# Reshaping an antibody interface against an SCP-2 family protein

The starting design is an antibody Fv that sits on a mostly helical patch of its target, an SCP-2 sterol transfer family protein from Larsenimonas.

Target sequence: MKLRFVLWMLGQLLKRAWRRQPEFRDAVAEKGPLHFGIGLEDLSVARHYHLHADGVEAGEGLPISTQLELRFRDADAAVAFLKRPSPRHFREALMSHRLRVVGDVARLDTLQALLRYLRR

Starting design: VH: QVQLKQSGAELMKPGASVKISCKATGYIKTPNSFEWVKQRPGHGLEWIGEIYALWGETNYNEKFKGKATLTADTSSNTAYMQLSSLTSEDSAVYYCARLVLLDKGGVLSFEMVFWGQGTSVTVSS VL: DIQLTQSPASLSASVGETVTITCRASGNILGNLAWYQQKQGKSPQLLVYNANLLEDGVPSRFSGSGSGTQYSLKINSLQPEDFGNYYCQHSSKYPLTFGGGTKLELK

Modelled complex:
């Protein structure tokens, strides 16, 4: 599975969750806004996502305005995590150095709280 | 300010089941797991498993699969561990702990910072 | 599974002495090592994490060091409250495991 497709699909899932889930919209309004990105360490593949009270935007790359970046060592590590995102898999990726967190790490709690809505 | 209160000591017969509770109070900034640890004299500390309450995800030490079952009630911020088919080898002190994400100068780690007082389980012969 | 071997298993020392406890891992744990103190009848307390970072409120007489498979905890100028049990623990992969413990006793 190509990482570009998986990152694009994440943007679609976030937009769908915002449109379909009142509880997700409420959580974004309460805990956001959140501007985060996911990509490879070399930035050859990366996307950013902006969650805010008026909706969800997504785009290519990791602009300097992102608050929090999840950078994976390689595409296999990124795809493995994104296929089953969970606190356990996040911990494993971080502790094995397959994942590095860049930026405002205090926003990780917001990211985790919002991403759980995608498991519905 | 975070405090973990465990249920009281249990005296049990072989073959029974027991359920231990762990109630967390105080502010927790990030979602984190409840961890469970067994301490038996002469055997040190053993990690049983963890539960991420908001996500409903559990992760067990293979040694305790089938023995321990972890659940949580997010509304009361309480984790539970049920031990089944008790034997004398299950006699121990059981701790719950709360995993916290620590950040010191950008260095991140998940650590068991807050611990409950322990629950003594004694299985009679 | 990664096994942690702690040494010594027990140690007698006087107040004011400096002691070192070691922890050897059966495989590289990438510095993901914590040290706990457990006093008689009490729950464990985190002292050191990431091999060398002190938890808030831990006296500076405690220090951790090491990398790869070899780690140590050093306690300078022992105080009466430092006697008890010490455990290392790794979190580099599942399952989490603890060392066998070191009992630090007053001589």
């Amino acid at each position: 599975m190509k990482l570009r497709f998986v990152l694009w699909m994440l943007g679609q899932l976030l937009k769908r969750a915002w449109r379909r889930q009142p509880e997700f919209r409420d959580a974004v309004a309460e805990k956001g806004p959140l501007h985060f990105g996911i990509g490879l360490e070399d930035l050859s593949v990366a996307r950013h996502y902006h969650l805010h009270a008026d909706g969800v935007e997504a785009g290519e790359g990791l602009p300097i305005s992102t608050q929090l970046e999840l950078r994976f060592r390689d595409a296999d590590a990124a795809v493995a995590f994104l296929k089953r995102p969970s606190p356990r898999h996040f911990r494993e990726a971080l502790m094995s150095h397959r994942l590095r967190v860049v930026g405002d790490v205090a926003r990780l709690d917001t990211l985790q709280a919002l991403l759980r809505y995608l498991r519905r | 300010q975070v405090q973990l209160k465990q249920s009281g000591a249990e005296l049990m017969k072989p073959g029974a089941s027991v359920k231990i509770s762990c109630k967390a109070t105080g502010y927790i900034k990030t979602p984190n797991s409840f961890e469970w640890v067994k301490q038996r004299p002469g055997h040190g500390l053993e990690w049983i498993g963890e539960i991420y309450a908001l996500w409903g995800e559990t992760n067990y030490n293979e040694k305790f699969k089938g023995k321990a079952t972890l659940t949580a009630d997010t509304s009361s911020n309480t984790a539970y561990m049920q031990l089944s088919s008790l034997t004398s080898e299950d006699s121990a002190v059981y701790y719950c702990a709360r995993l916290v994400l620590l950040d010191k100068g950008g260095v991140l780690s998940f650590e068991m910072v807050f611990w409950g007082q322990g629950t003594s389980v004694t299985v009679s012969s | 599974d990664i096994q942690l071997t702690q040494s010594p298993a027990s140690l007698s020392a006087s107040v004011g002495e400096t002691v070192t406890i070691t922890c050897r891992a059966s495989g590289n744990i990438l510095g993901n090592l914590a040290w706990y103190q457990q006093k008689q009848g009490k729950s464990p307390q985190l002292l050191v994490y990431n091999a060398n970072l002190l938890e808030d409120g831990v006296p500076s007489r405690f220090s951790g060091s090491g990398s790869g498979t070899q780690y140590s905890l050093k306690i300078n100028s022992l105080q009466p409250e430092d006697f008890g049990n010490y455990y290392c623990q790794h979190s580099s992969k599942y399952p989490l495991t603890f060392g066998g413990g070191t009992k630090l006793e007053l001589k």

Every structure and binding verdict here comes from computation rather than experiment. H: and L: mark the binder's heavy and light chains, each numbered sequentially, and residues without a prefix belong to the target.

At the start, H:E35 and H:E50 form salt bridges with R91. H:W55 lies against P85, S86, P87, R116 and R119, while H:E57 hydrogen-bonds to S86 and the R88 backbone. H:L108 and H:F110 cover a hydrophobic patch around L94, and the light chain meets R88, E92, M95 and S96.

## 1. H:P31F

Does H:P31F make the antibody bind the target better?

Result: Yes, predicted binding goes up, and this mutant becomes the running best.

The proline in CDR-H1 only grazes D109. Phenylalanine rests against P87, F90, L108 and Q112, and its backbone hydrogen-bonds to Q112. Neighbours H:K29 and H:T30 also engage D109. The gain could come from the ring covering nonpolar surface, from freeing the loop of proline's constraint, or both.

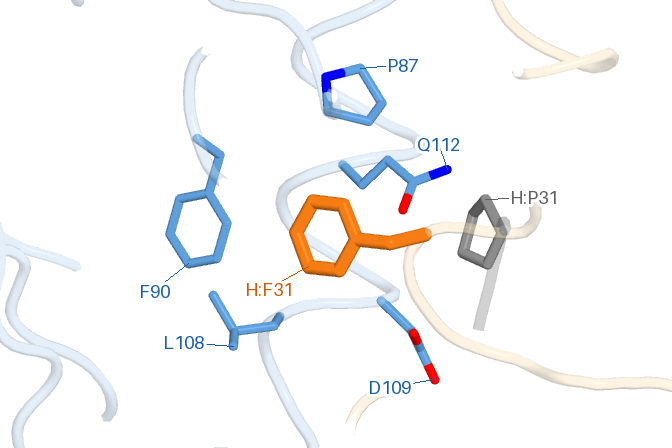
H:P31F beside P87, F90, L108, D109 and Q112, with the old side chain gray, the new one orange and target residues blue. Each close-up shows one of several predicted models, with close polar atoms joined by dashes; the discussion ignores those that don't recur across predictions.

## 2. H:K29R, H:E50Q and L:Y94W

Is the version with H:K29R, H:E50Q and L:Y94W a better binder than the running best?

Result: No, it is predicted to be a poorer binder.

H:R29 adds a salt bridge to D109, and L:W94 shifts from R88 toward R91 while hydrogen-bonding to E92. However, neutral H:Q50 gives up the salt bridge to R91, and H:W55 loses a backbone hydrogen bond to R119. These losses may outweigh the gains.

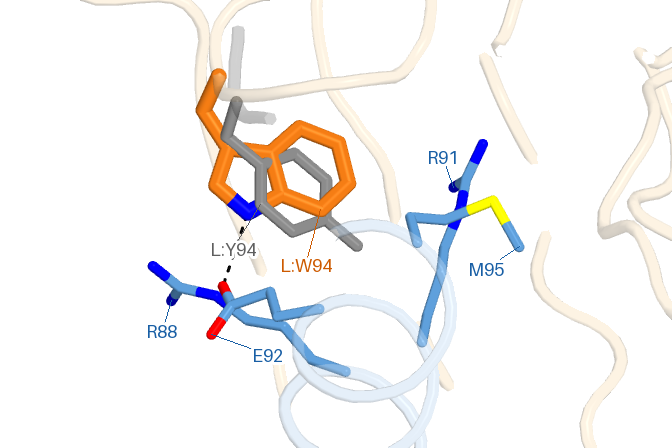
L:Y94W with R88, R91, E92 and M95.

## 3. H:Y52M, H:T58D and L:N32H

Relative to the running best, do H:Y52M, H:T58D and L:N32H give a tighter or a looser binder?

Result: Looser, by prediction.

In CDR-H2, methionine keeps the tyrosine's contact with P87 but not with R88, and H:D58 finds no lasting partner. L:H32 retains the hydrogen bond to the M95 backbone and adds one to H97. Thinner packing around R88 and the loss of the H:E35 salt bridge are possible costs.

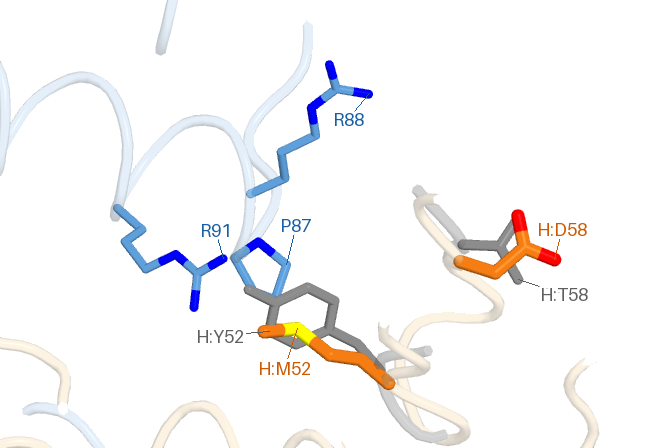
H:Y52M and H:T58D with P87, R88 and R91.

## 4. H:L99W and L:S91D

Do H:L99W and L:S91D improve binding?

Result: No, the modelled binding is worse.

Tryptophan in CDR-H3 leans on R91, as leucine does. The aspartate in CDR-L3 touches M95 and forms a salt bridge with R91, but H:E35 loses its own, so the new acid may simply displace an existing partner. H:W55 also loses its backbone hydrogen bond to R119.

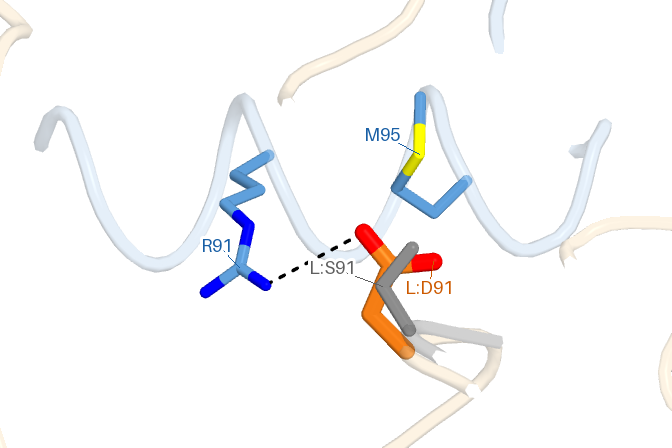
L:S91D with R91 and M95.

## 5. H:L99W, H:D103Q and H:L108Q

Is the mutant carrying H:L99W, H:D103Q and H:L108Q a better binder than the running best?

Result: Yes, it is predicted to be better, and all three CDR-H3 replacements carry forward.

H:Q108 keeps leucine's contacts with L94 and V101, leaves V105 and hydrogen-bonds to the V101 backbone. An amide suits this spot, where a strand offers a polar backbone group among greasy side chains. H:W99 stays on R91, and H:Q103 remains peripheral.

Elsewhere, H:L101 reaches L94 and H:W55 bonds to the Q112 backbone, although both salt bridges to R91 disappear. No single replacement can take the credit.

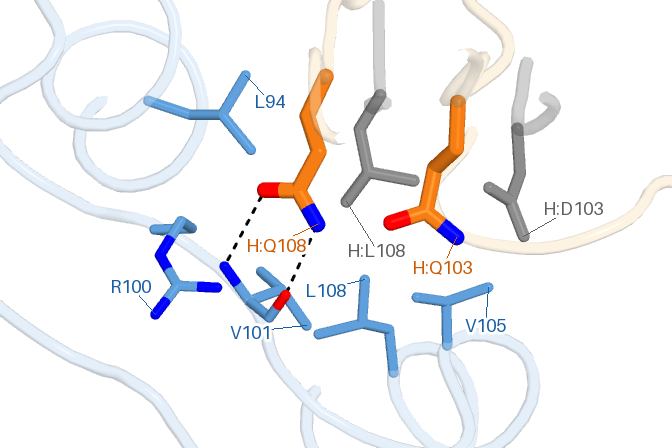
H:L108Q and H:D103Q with L94, R100, V101, V105 and L108.

## 6. H:F31S, H:S109F and L:L30F

Is binding tighter or looser with H:F31S, H:S109F and L:L30F?

Result: It is computed to be much looser than for the running best.

H:S31 gives up the ring's contacts with P87, F90 and Q112. In CDR-L1, L:F30 loses the packing against S96 and a backbone hydrogen bond to H97, while H:F109 makes no stable contact. The R91 salt bridges return without rescuing the design, and the blame cannot be divided from this mutant alone.

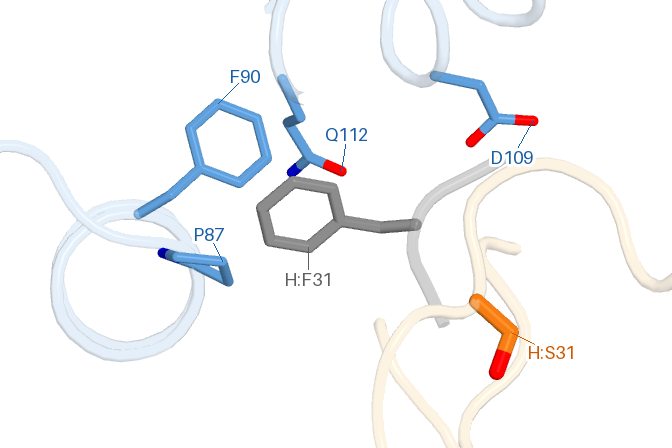
H:F31S with P87, F90, D109 and Q112.

## 7. H:Y27R, H:Q103F and L:Y94F

Do H:Y27R, H:Q103F and L:Y94F help the antibody bind?

Result: No, it is expected to bind worse.

Both heavy-chain positions go from glancing contact to nothing steady. L:F94 still lies against R88, R91 and E92, but without the hydroxyl it loses the hydrogen bond to R91. H:E57 also loses a salt bridge to R88, so weaker polar contact with these arginines is a plausible cause.

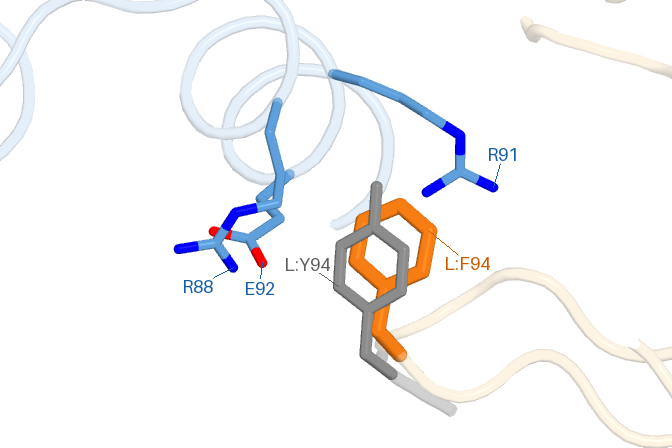
L:Y94F with R88, R91 and E92.

## 8. H:T30R and H:Q108W

Is the version with H:T30R and H:Q108W a better binder than the running best?

Result: No, it is a far poorer binder in the prediction.

H:R30 touches D109 but lacks threonine's backbone hydrogen bond to it. H:W108 covers V101, V105 and L108, abandoning L94 and the bond to the V101 backbone. Both replacements trade a hydrogen bond for bulk, apparently a poor exchange even with the R91 salt bridges restored.

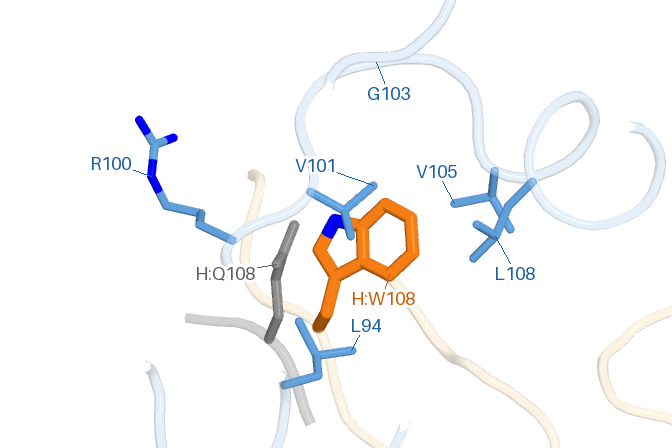
H:Q108W with L94, R100, V101, G103, V105 and L108.

## 9. H:F31G

Does H:F31G make the antibody bind better?

Result: No, predicted binding stays about the same, and the running best keeps H:F31.

Glycine loses the packing against P87, F90 and Q112, but its neighbours seem to compensate. H:Y27 hydrogen-bonds to D109, H:K29 meets A106 and H:N32 bonds to Q112. The first mutant's gain may therefore owe more to removing proline than to adding a ring, and serine need not be the culprit in the sixth.

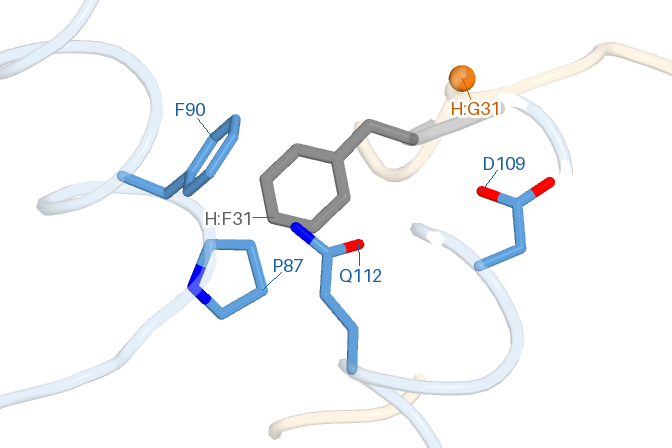
H:F31G with P87, F90, D109 and Q112.

## 10. H:E57F

Relative to the running best, is H:E57F a tighter or a looser binder?

Result: Far looser, as modelled.

This CDR-H2 glutamate hydrogen-bonds to S86 and the R88 backbone, and pairs with the charge of R88. Phenylalanine can do none of that and finds no steady contact. Nearby H:W55 also loses its bond to Q112 and its contact with L115. The carboxylate appears to anchor this loop.

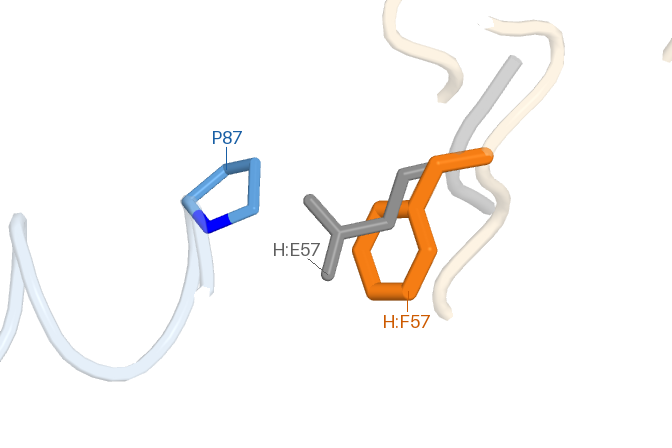
H:E57F near P87, with the old binder laid onto the new pose.

## 11. H:Q108Y

Is the H:Q108Y version a better binder than the running best?

Result: No, it is predicted to be much poorer.

Like tryptophan, tyrosine settles against V101 and V105 while losing L94 and the hydrogen bond to the V101 backbone. H:L101 comes off L94 too, and the returning R91 salt bridges again fail to compensate. Because this replacement is isolated, it strengthens the case that a large aromatic ring fits poorly here.

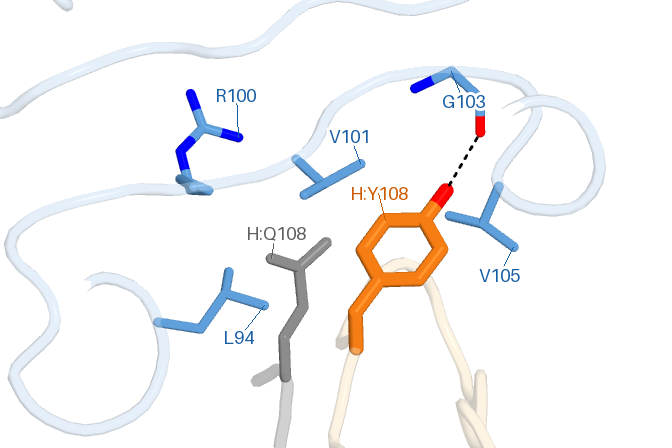
H:Q108Y with L94, R100, V101, G103 and V105.

## 12. H:L54S and L:L96A

Do H:L54S and L:L96A make binding tighter or looser?

Result: Tighter, by prediction, and this mutant becomes the running best.

H:L54 rests against A113 and R116. Serine keeps the A113 contact and hydrogen-bonds to D109, while its backbone bonds to R116. CDR-H1 readjusts, with H:I28 meeting D109 and H:T30 meeting L108 as H:F31 leaves P87. L:A96 has no lasting target contact, so the serine is the likelier contributor, though the two are not tested separately.

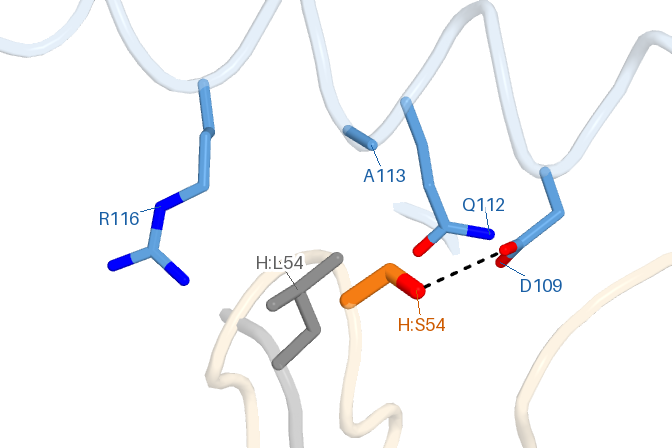
H:L54S with D109, Q112, A113 and R116.

## 13. H:S54F and H:Q108R

Do H:S54F and H:Q108R improve on the running best?

Result: No, computed binding goes down.

H:F54 loses both of serine's hydrogen bonds and only brushes Q112 and R116. H:R108 keeps the bond to the V101 backbone and adds one to G103, but leaves L94 and R100. Either replacement could be responsible, and keeping the strand hydrogen bond is evidently not enough in this pair.

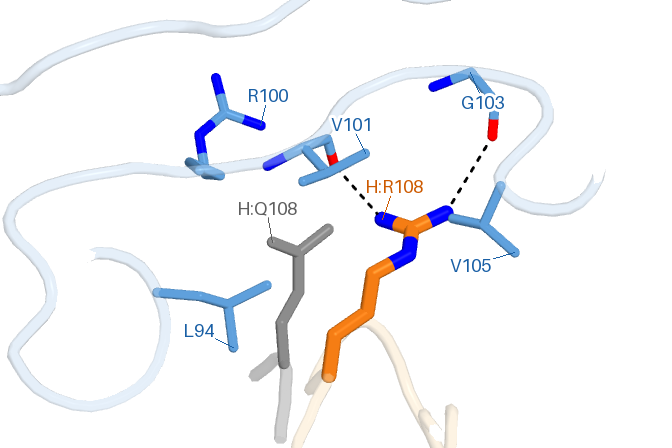
H:Q108R with L94, R100, V101, G103 and V105.

## 14. H:A53E, L:S91R and L:Y94D

Is the mutant with H:A53E, L:S91R and L:Y94D a better binder than the running best?

Result: No, it is expected to be far poorer.

L:R91 puts a positive charge next to the target's R91. L:D94 forms a salt bridge with R91, but sacrifices the tyrosine's packing and sits close to negative E92. H:E53 finds no partner, and several CDR-H1 contacts slip away. The two like-charge encounters probably contribute to the drop.

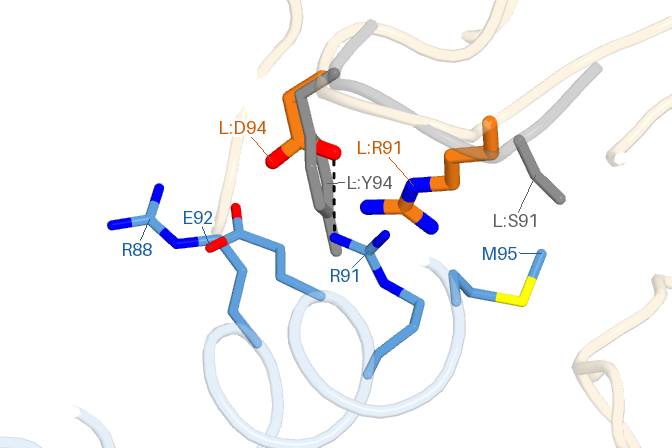
L:Y94D and L:S91R with R88, R91, E92 and M95.

## 15. L:S91A

Relative to the running best, is L:S91A tighter or looser?

Result: Neither; predicted affinity is about the same, and serine stays.

This CDR-L3 position hydrogen-bonds to R91 through its backbone. Alanine makes the same bond, which suggests that the hydroxyl adds little.

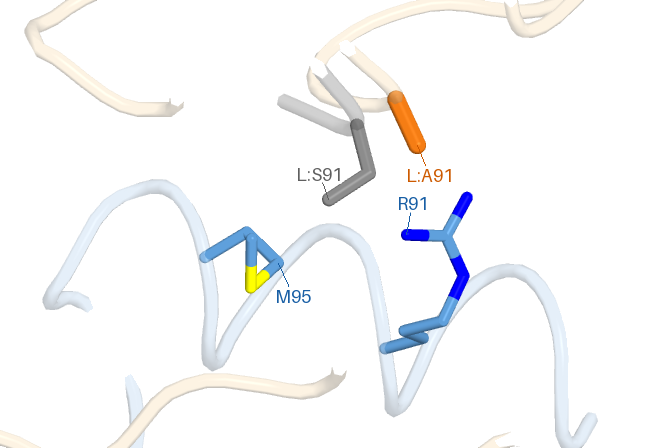
L:S91A with R91 and M95.

## What this target wants from a binder

The overall best is mutant 12, predicted to bind far better than the start and modelled with a confident interface. It carries H:P31F, H:L54S, H:L99W, H:D103Q, H:L108Q and L:L96A.

Final design: VH: QVQLKQSGAELMKPGASVKISCKATGYIKTFNSFEWVKQRPGHGLEWIGEIYASWGETNYNEKFKGKATLTADTSSNTAYMQLSSLTSEDSAVYYCARWVLLQKGGVQSFEMVFWGQGTSVTVSS VL: DIQLTQSPASLSASVGETVTITCRASGNILGNLAWYQQKQGKSPQLLVYNANLLEDGVPSRFSGSGSGTQYSLKINSLQPEDFGNYYCQHSSKYPATFGGGTKLELK

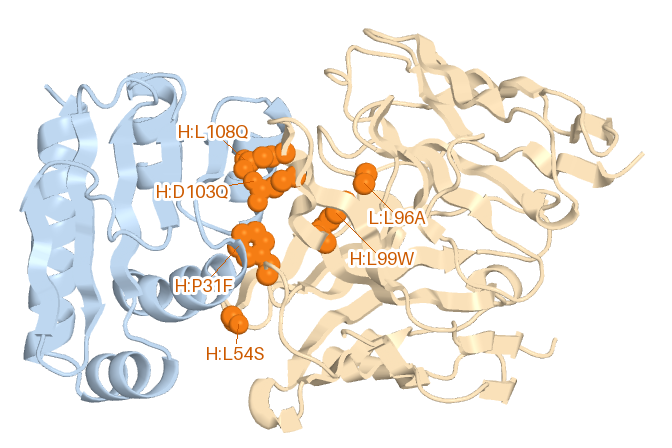
The whole final complex, with the target pale blue, the binder pale orange and side chains that differ from the start as orange spheres.

The predictions favor well-placed polar groups surrounded by nonpolar packing. The clearest cases are glutamate at H:57, facing S86 and R88, and glutamine at H:108, touching L94 while bonding to the V101 backbone. A single aromatic replacement at either sharply lowers predicted binding. With less direct support, the predictions also favor a small hydrogen-bonding residue at H:54 and tyrosine at L:94.

Around these, H:Y52, H:W55, H:W99, H:L101 and H:F110 supply the packing, though none is tested alone. H:31 does better with phenylalanine than proline but also accepts glycine, and L:91 accepts either small serine or alanine.

The predictions argue against trading hydrogen bonds for bulk and against placing like charges beside R91 or E92. They also give little reason to chase salt bridges to R91, since the best design has none.